Researcher: The binder covers a patch of helices and loops, rich in lysine and arginine, on an arsenate reductase family protein from Vampirovibrio.

The target sequence is MTLRFYGKKNCVTCQKAKAFLESQNVAFEELPIETQPPTAEILARLVDEANVKASLNSRSAIYKAKNLGQNLPDKSTALQLMLTDPNLIKRPVIMNDQGALYQGFDEASLKAFLRQS

The starting minibinder is GEGPEAYYTLDQAYKILKDILEDFDENDPDEIEENVDEIEAFLKNNADKLDPEKMAKTKELLAEVRKKLEAKKAA

Co-folded model of the target and the binder:
């Protein structure tokens, strides 16, 4: 099994997630999220309509420029913004070979995600 | 050895800081600051378990990044 890992080289959360995967002997293909982002179909499956904020990078320039903290977008708008500027996507985004998705990094939850894979 | 987080090391923190300096103008200052804060916390929480020479070099890069961040925010 080889995971698809959408990340960024100078992102500490991404580096922690990769180091954890390596410690678990899990192979992954790393894709730079800015130039090879998840597809619109993947993002539509990733973003929870009931909790769009959980998938947003609150530190991104676009998040601040559009004041998304006070004007939280619905899912449709968030997906459009993510396709326009992939830096809005909270990273890392991890997909297994069955298409199941995981976002961010927490050791216990990523370990659980690996077990279902 | 490494600190208590075997999957995250001082060498990785150092490399991240070098990459941040190389690509500084290509990245959002708030994201840079978040990453620097996380690295600084890692160094502080593991100070007695990390190699002193590597820690000193890493703190030197961290200070350089913070100096660039302050200059960027003032501009």
């Amino acid at each position: 099994m080889t995971l698809r890992f959408y990340g960024k080289k100078n992102c500490v959360t991404c580096q922690k997630a990769k180091a954890f995967l390596e410690s678990q002997n899990v192979a992954f293909e790393e894709l730079p999220i800015e130039t090879q982002p998840p597809t619109a179909e993947i993002l539509a499956r990733l973003v929870d309509e009931a909790n769009v904020k959980a998938s947003l990078n609150s530190r991104s320039a676009i998040y601040k420029a559009k004041n998304l903290g006070q004007n939280l977008p619905d899912k449709s708008t968030a997906l459009q913004l993510m396709l326009t500027d992939p830096n809005l996507i909270k990273r890392p985004v991890i997909m297994n070979d069955q298409g199941a998705l995981y976002q961010g990094f927490d050791e216990a939850s990523l370990k659980a995600f690996l077990r279902q894979s | 050895g490494e600190g208590p987080e075997a999957y995250y090391t001082l060498d990785q923190a150092y490399k991240i800081l070098k990459d941040i300096l190389e690509d500084f103008d290509e990245n959002d200052p708030d994201e840079i600051e978040e990453n620097v804060d996380e690295i600084e916390a890692f160094l502080k929480n593991n100070a007695d378990k990390l190699d002193p020479e590597k820690m000193a070099k890493t703190k030197e890069l961290l200070a350089e990044v913070r100096k660039k961040l302050e200059a960027k925010k003032a501009a």

Modeller: All structures and binding effects here are predictions from modelled interfaces, not measurements. Each step is compared with the parent, the best design so far.

Researcher: Binder E31, in helix 2, forms salt bridges with target K8 and R91, hydrogen-bonds to N57 and N87, and rests against R59. What does E31D do to binding?

Modeller: Predicted binding becomes much weaker, with no reliable placement of the binder. Aspartate keeps the charge but is one carbon shorter, so it probably cannot reach all those partners together.

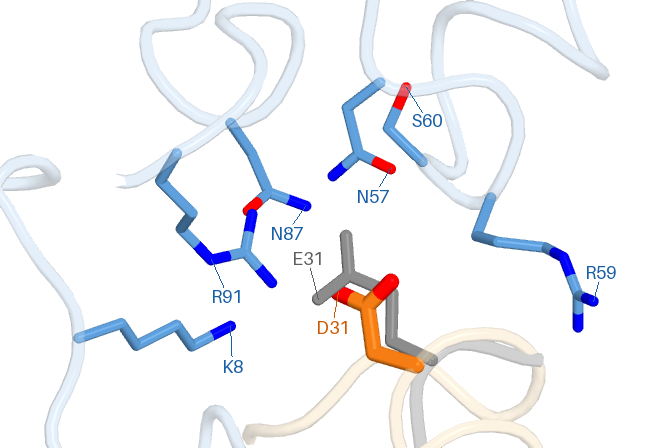
E31D overlaid on the parent's pose near target K8, N57, N87 and R91, with the old side chain gray, the new one orange and target residues blue. Here and below, any dashes link polar atoms that lie close in one sampled model; only those that persist from model to model count as bonds in the text.

Researcher: Binder Y8, in a loop, lies against target K16. What is the net effect of Y8K?

Modeller: A large predicted loss, and the pose is uncertain. The swap removes an aromatic ring and puts a positive charge beside a lysine, and either could hurt.

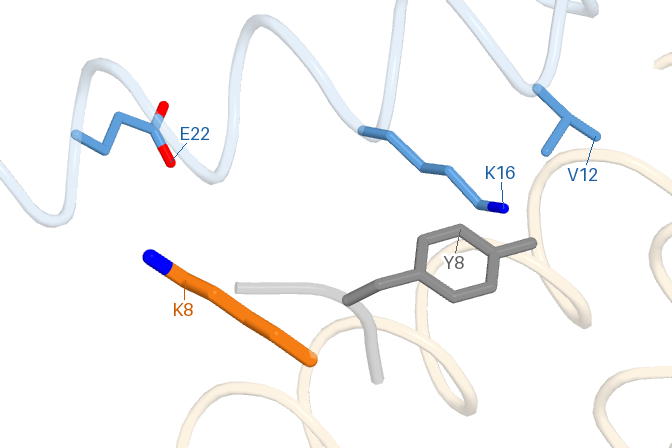
Y8K overlaid on the parent's pose near target V12 and K16.

Researcher: Binder N27, in the loop between helices 1 and 2, hydrogen-bonds to target K8. Does N27S retain, exceed or fall short of the parent's binding?

Modeller: It falls short in the prediction, without a dependable pose. Serine may be too short to reach the lysine.

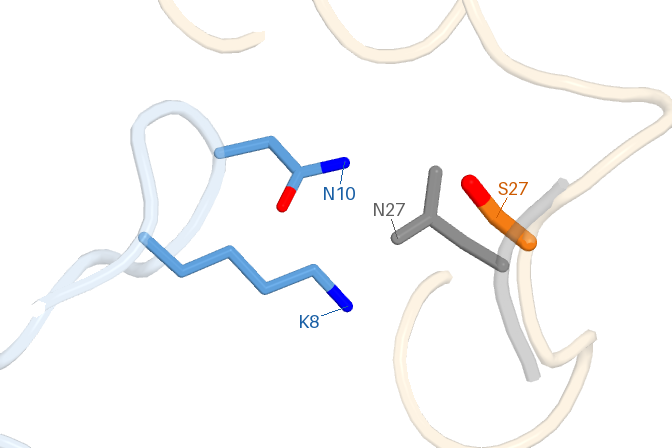
N27S near target K8 and N10.

Researcher: Binder D30, in helix 2, forms a salt bridge with target K64. What's the verdict on D30N?

Modeller: Unfavourable, with far weaker predicted binding and no settled arrangement. Asparagine is similar in size but neutral, which suggests the charge matters.

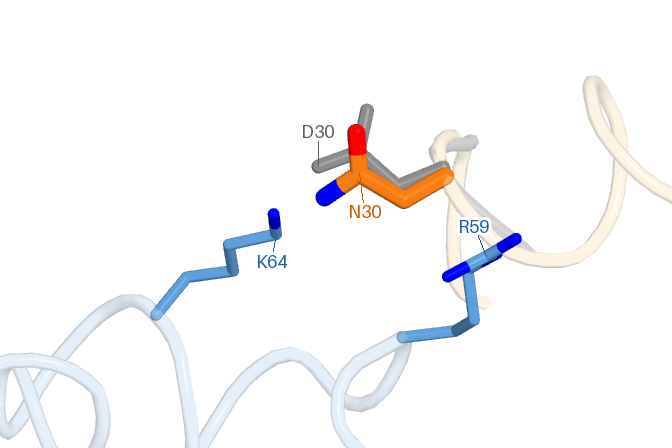
D30N near target R59 and K64.

Researcher: Binder E31 has its polar network, and E34, a turn further along, leans on target R59. Any benefit from E31D+E34Q?

Modeller: None, the pair is a predicted liability, and its pose is unresolved. E31D already hurts alone, so this says little about glutamine at 34.

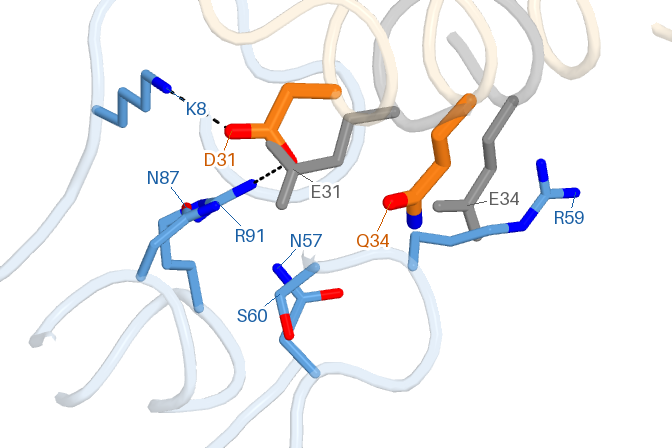
E31D+E34Q near target K8, R59 and R91.

Researcher: Y8F+E31D alters the binder's ring against target K16 and its glutamate between K8 and R91. What happens to binding?

Modeller: Predicted binding is about unchanged, and the parent stays. F8 touches target V12, Q15 and K16, while D31 keeps only the K8 salt bridge. Binder D37 gains a bridge to target R59, but binder Y7, N27 and D28 lose their links to target F105, K8 and K64, respectively. The ring's broader packing may help offset the shorter acid.

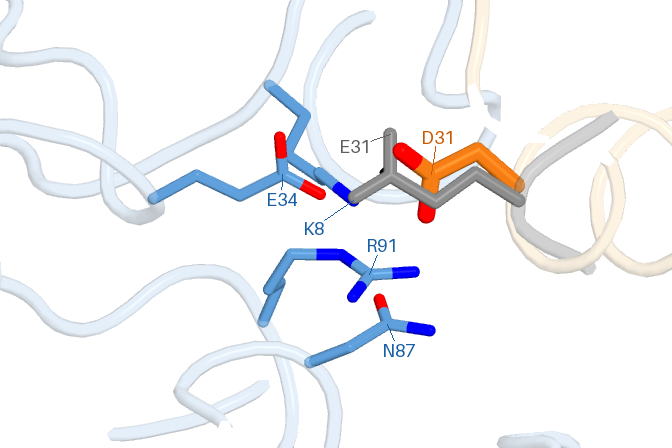
E31D within Y8F+E31D, with the parent overlaid on the new pose, near target K8, N87 and R91.

Researcher: Binder D28, in the loop between the helices, pairs with the charge of target K64. How does D28V net out?

Modeller: As a predicted loss, with the binder's position in doubt. Valine cannot form that salt bridge, but its branched shape may also suit the loop poorly.

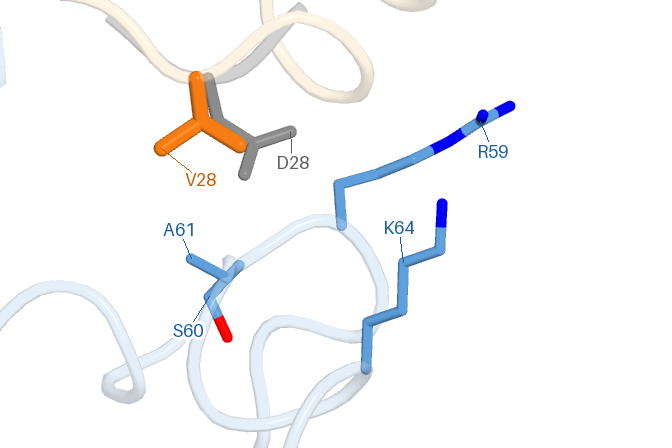
D28V near target R59, A61 and K64.

Researcher: Binder Q12, in helix 1, only grazes target Q15 and A19. How does Q12S compare with the parent?

Modeller: Its predicted binding falls short, and no clear pose emerges. Such light contacts don't explain that, though serine's lower preference for helices might.

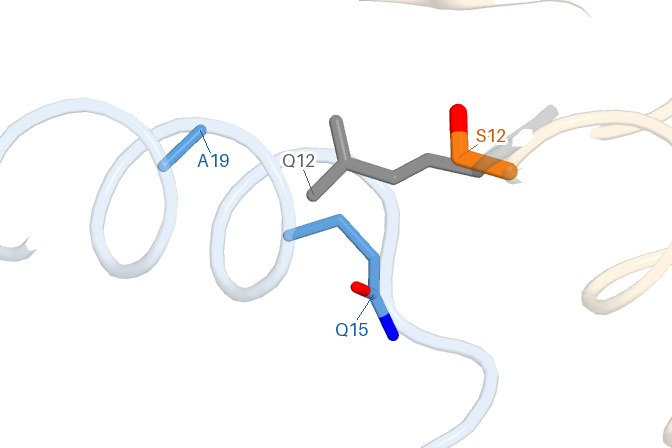
Q12S near target Q15 and A19.

Researcher: Back to binder D28 and its bridge to target K64. What's the verdict on D28P?

Modeller: Favourable: predicted binding improves, and this becomes the parent. P28 just brushes target K8, R59, A61 and N87, so the bridge is dispensable. Proline restricts the backbone and may hold the loop in a useful shape that valine doesn't.

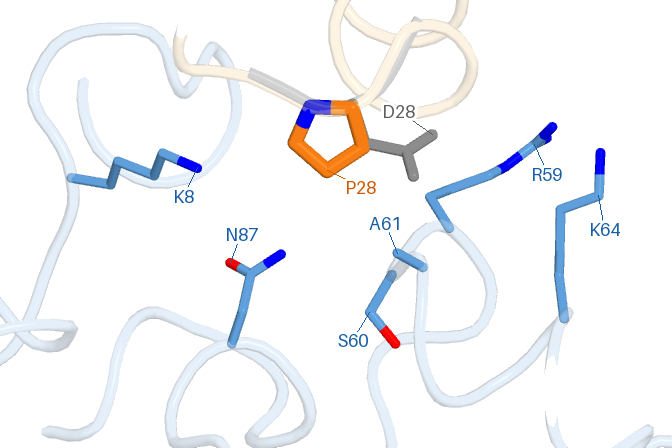
D28P near target K8, R59, A61, K64 and N87.

Researcher: In this parent, binder E31 still engages target K8, R91, N57, N87 and R59. Any benefit from E31D here?

Modeller: No, it is a large predicted liability, with no trustworthy pose. Proline in the loop apparently doesn't make up for the lost reach.

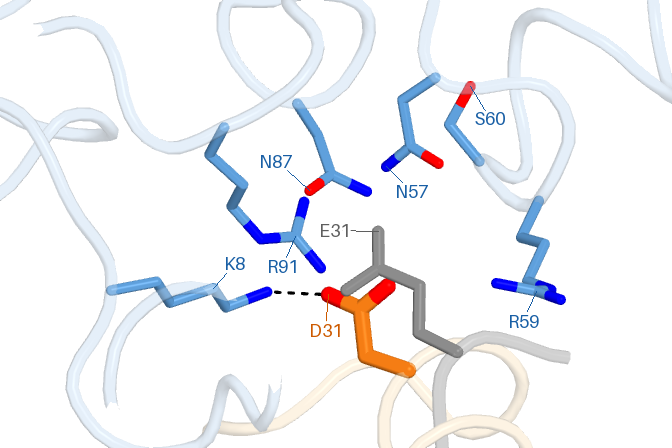
E31D in the P28 background, near target K8, N57, N87 and R91.

Researcher: Binder Y8 now touches target V12 and K16, while D30 lies against R59 and bridges to K64. What follows from Y8Q+D30N?

Modeller: Binding is predicted to become much weaker, and the docking is unclear. Both a ring and a charge go. D30N is damaging alone in the starting design, so glutamine's share is unknown.

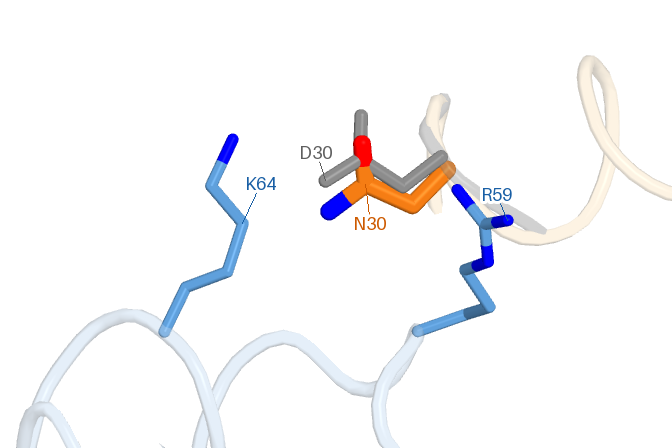
D30N within Y8Q+D30N, overlaid on the parent's pose near target R59 and K64.

Researcher: Binder D23, in helix 1, makes a salt bridge with target K9. What is the net effect of D23N?

Modeller: A large loss in predicted binding, with no firm placement. As at position 30, a neutral amide seems a poor substitute for an acid facing lysine.

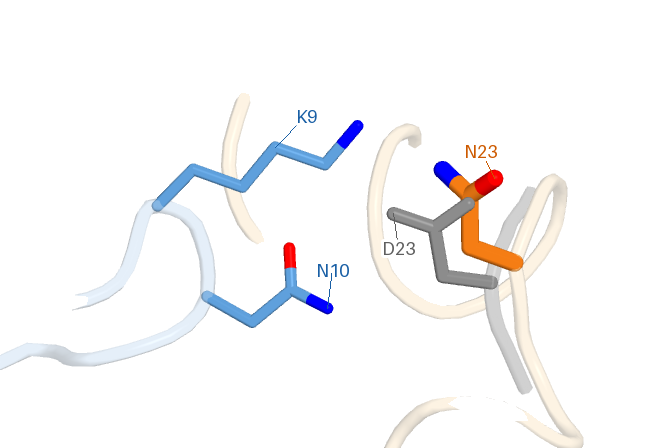
D23N overlaid on the parent's pose near target K9 and N10.

Researcher: Binder E34 now both rests on target R59 and forms a salt bridge with it. Does E34D match, exceed or fall short of the parent?

Modeller: It is predicted to fall short. D34 keeps both interactions, so the contacts don't account for it. Aspartate generally stabilises a helix less than glutamate, which may contribute.

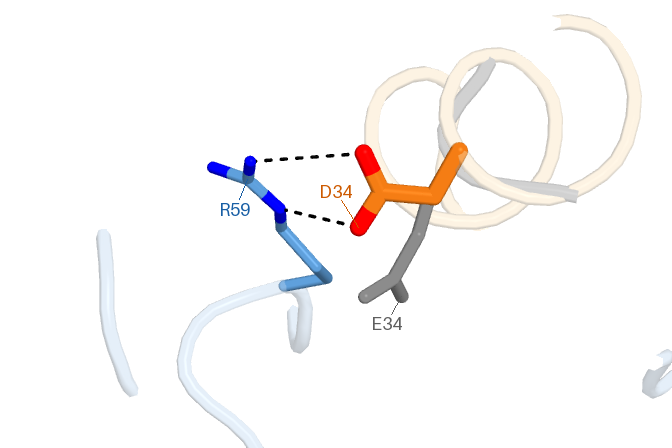
E34D beside target R59.

Researcher: Binder P4, in the opening loop, has no steady target contact. E38, in helix 2, touches target V12 and bridges to K16. What's the verdict on P4D+E38M?

Modeller: Favourable, with stronger predicted binding, so both swaps carry forward. D4 skims target E107, and M38 sits against V12 without the K16 bridge. Binder Y7 loses its hydrogen bond to E107. Methionine plausibly suits the nonpolar valine, but neither swap can take the credit alone.

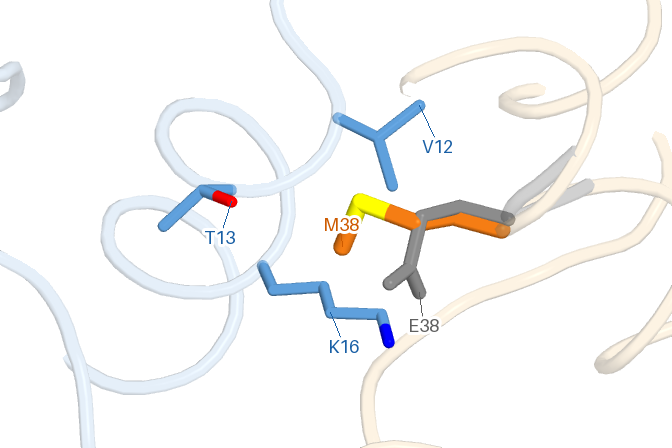
E38M within P4D+E38M, near target V12, T13 and K16.

Researcher: Binder D30 contacts target R59 and K64. N35, also in helix 2, hydrogen-bonds to the backbone of target N10 and V12 and lies against V12. Any benefit from D30Q+N35I?

Modeller: None. It is a severe predicted liability, and the pose is in doubt. Glutamine lacks the charge, and isoleucine's side chain cannot hydrogen-bond to that backbone. Either loss could be responsible.

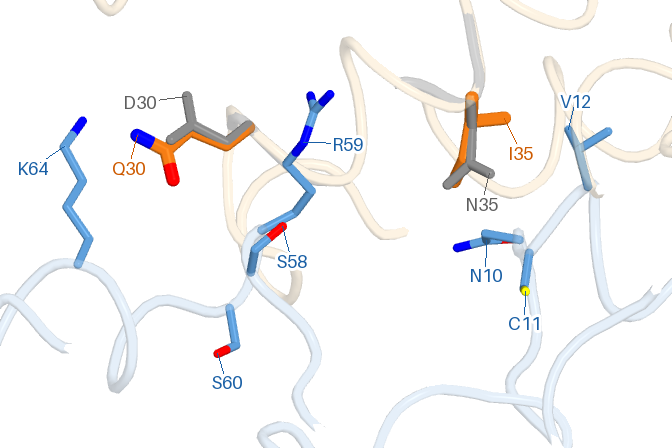
D30Q+N35I overlaid on the parent's pose near target N10, V12, R59 and K64.

Researcher: Binder N27 still hydrogen-bonds to target K8. What does N27E do?

Modeller: Predicted binding becomes stronger, making this the parent. E27 forms a salt bridge with K8, binder D23 gains a hydrogen bond to target N10, and binder M38 reaches target T13. Glutamate offers length and negative charge, both of which serine lacks, and these likely suit the lysine.

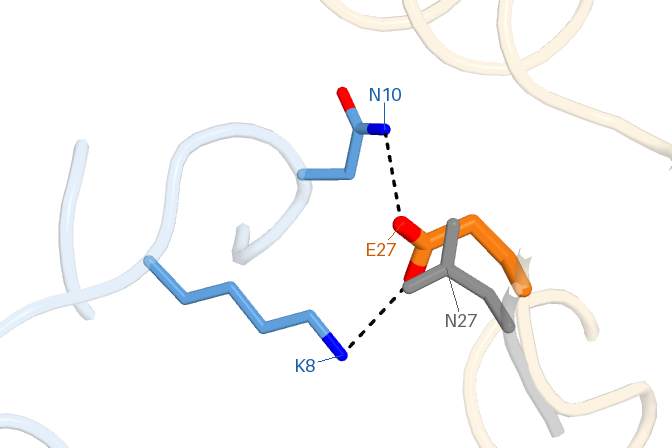
N27E near target K8 and N10.

Researcher: Binder D19, in helix 1, lies against target K9, and E31 holds its network around K8 and R91. What is the net effect of D19N+E31D?

Modeller: A net predicted loss. N19 still touches K9, and D31 keeps both salt bridges but loses the hydrogen bonds to target N57 and N87 and the contact with R59. Binder D30 gains packing against target K64. The thinner network is a likely cause, though D19N may contribute.

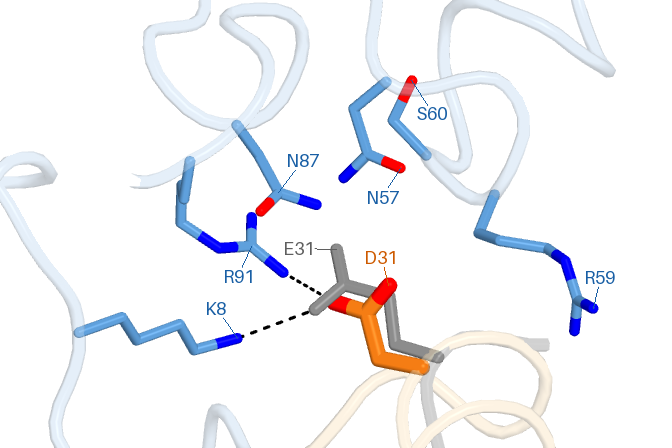
E31D within D19N+E31D, near target K8, N57, N87 and R91.

Researcher: Binder D4 makes only glancing contact with target E107. Does D4N retain, exceed or fall short of the parent's binding?

Modeller: It falls far short in the prediction, with no convincing pose. The contacts don't explain this, since removing an acid near a glutamate would seem harmless.

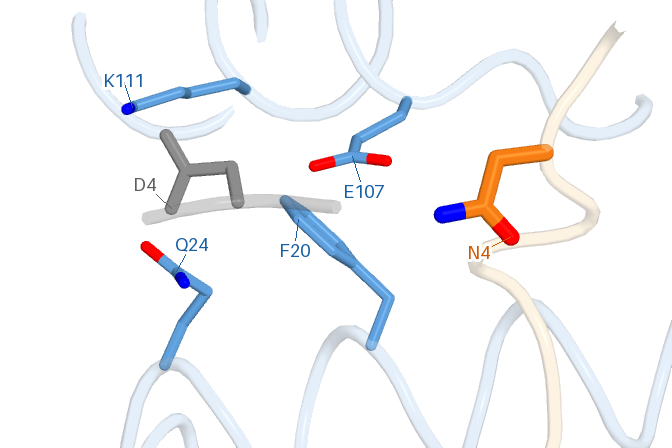
D4N overlaid on the parent's pose near target F20, E107 and K111.

Researcher: Which design comes out best overall?

Modeller: The one carrying P4D+N27E+D28P+E38M. Its modelled interface is confident, and its predicted binding is far better than the starting design's.

Its sequence is GEGDEAYYTLDQAYKILKDILEDFDEEPPDEIEENVDMIEAFLKNNADKLDPEKMAKTKELLAEVRKKLEAKKAA

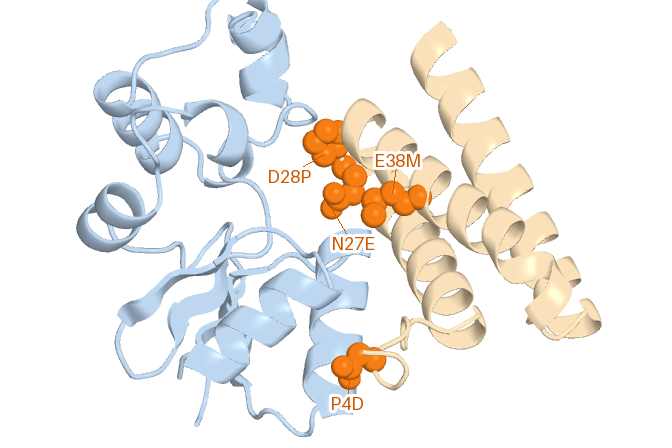
The whole final complex, with the target pale blue, the binder pale orange and side chains that differ from the start as orange spheres.

Researcher: So what does this target want from a binder?

Modeller: The predictions favour acids placed to meet its positive charges: binder D23 at target K9, E27 at K8, and D30 at K64. Binder E31 is central, with the length to join target K8, R91, N57 and N87, and glutamate is also preferred at binder 34, beside target R59.

They favour an aromatic ring at binder 8, against target K16, and proline at binder 28. In the best model, binder I16, M38 and I39 cover target V12, binder N35 bonds to the neighbouring target backbone, and binder Y7 rests on target A19 and F20, though no swap isolates these roles.

They argue against neutralising binder D23, D30 or D4, shortening E31 or E34, and placing lysine at 8, valine at 28, or serine at 12 or 27.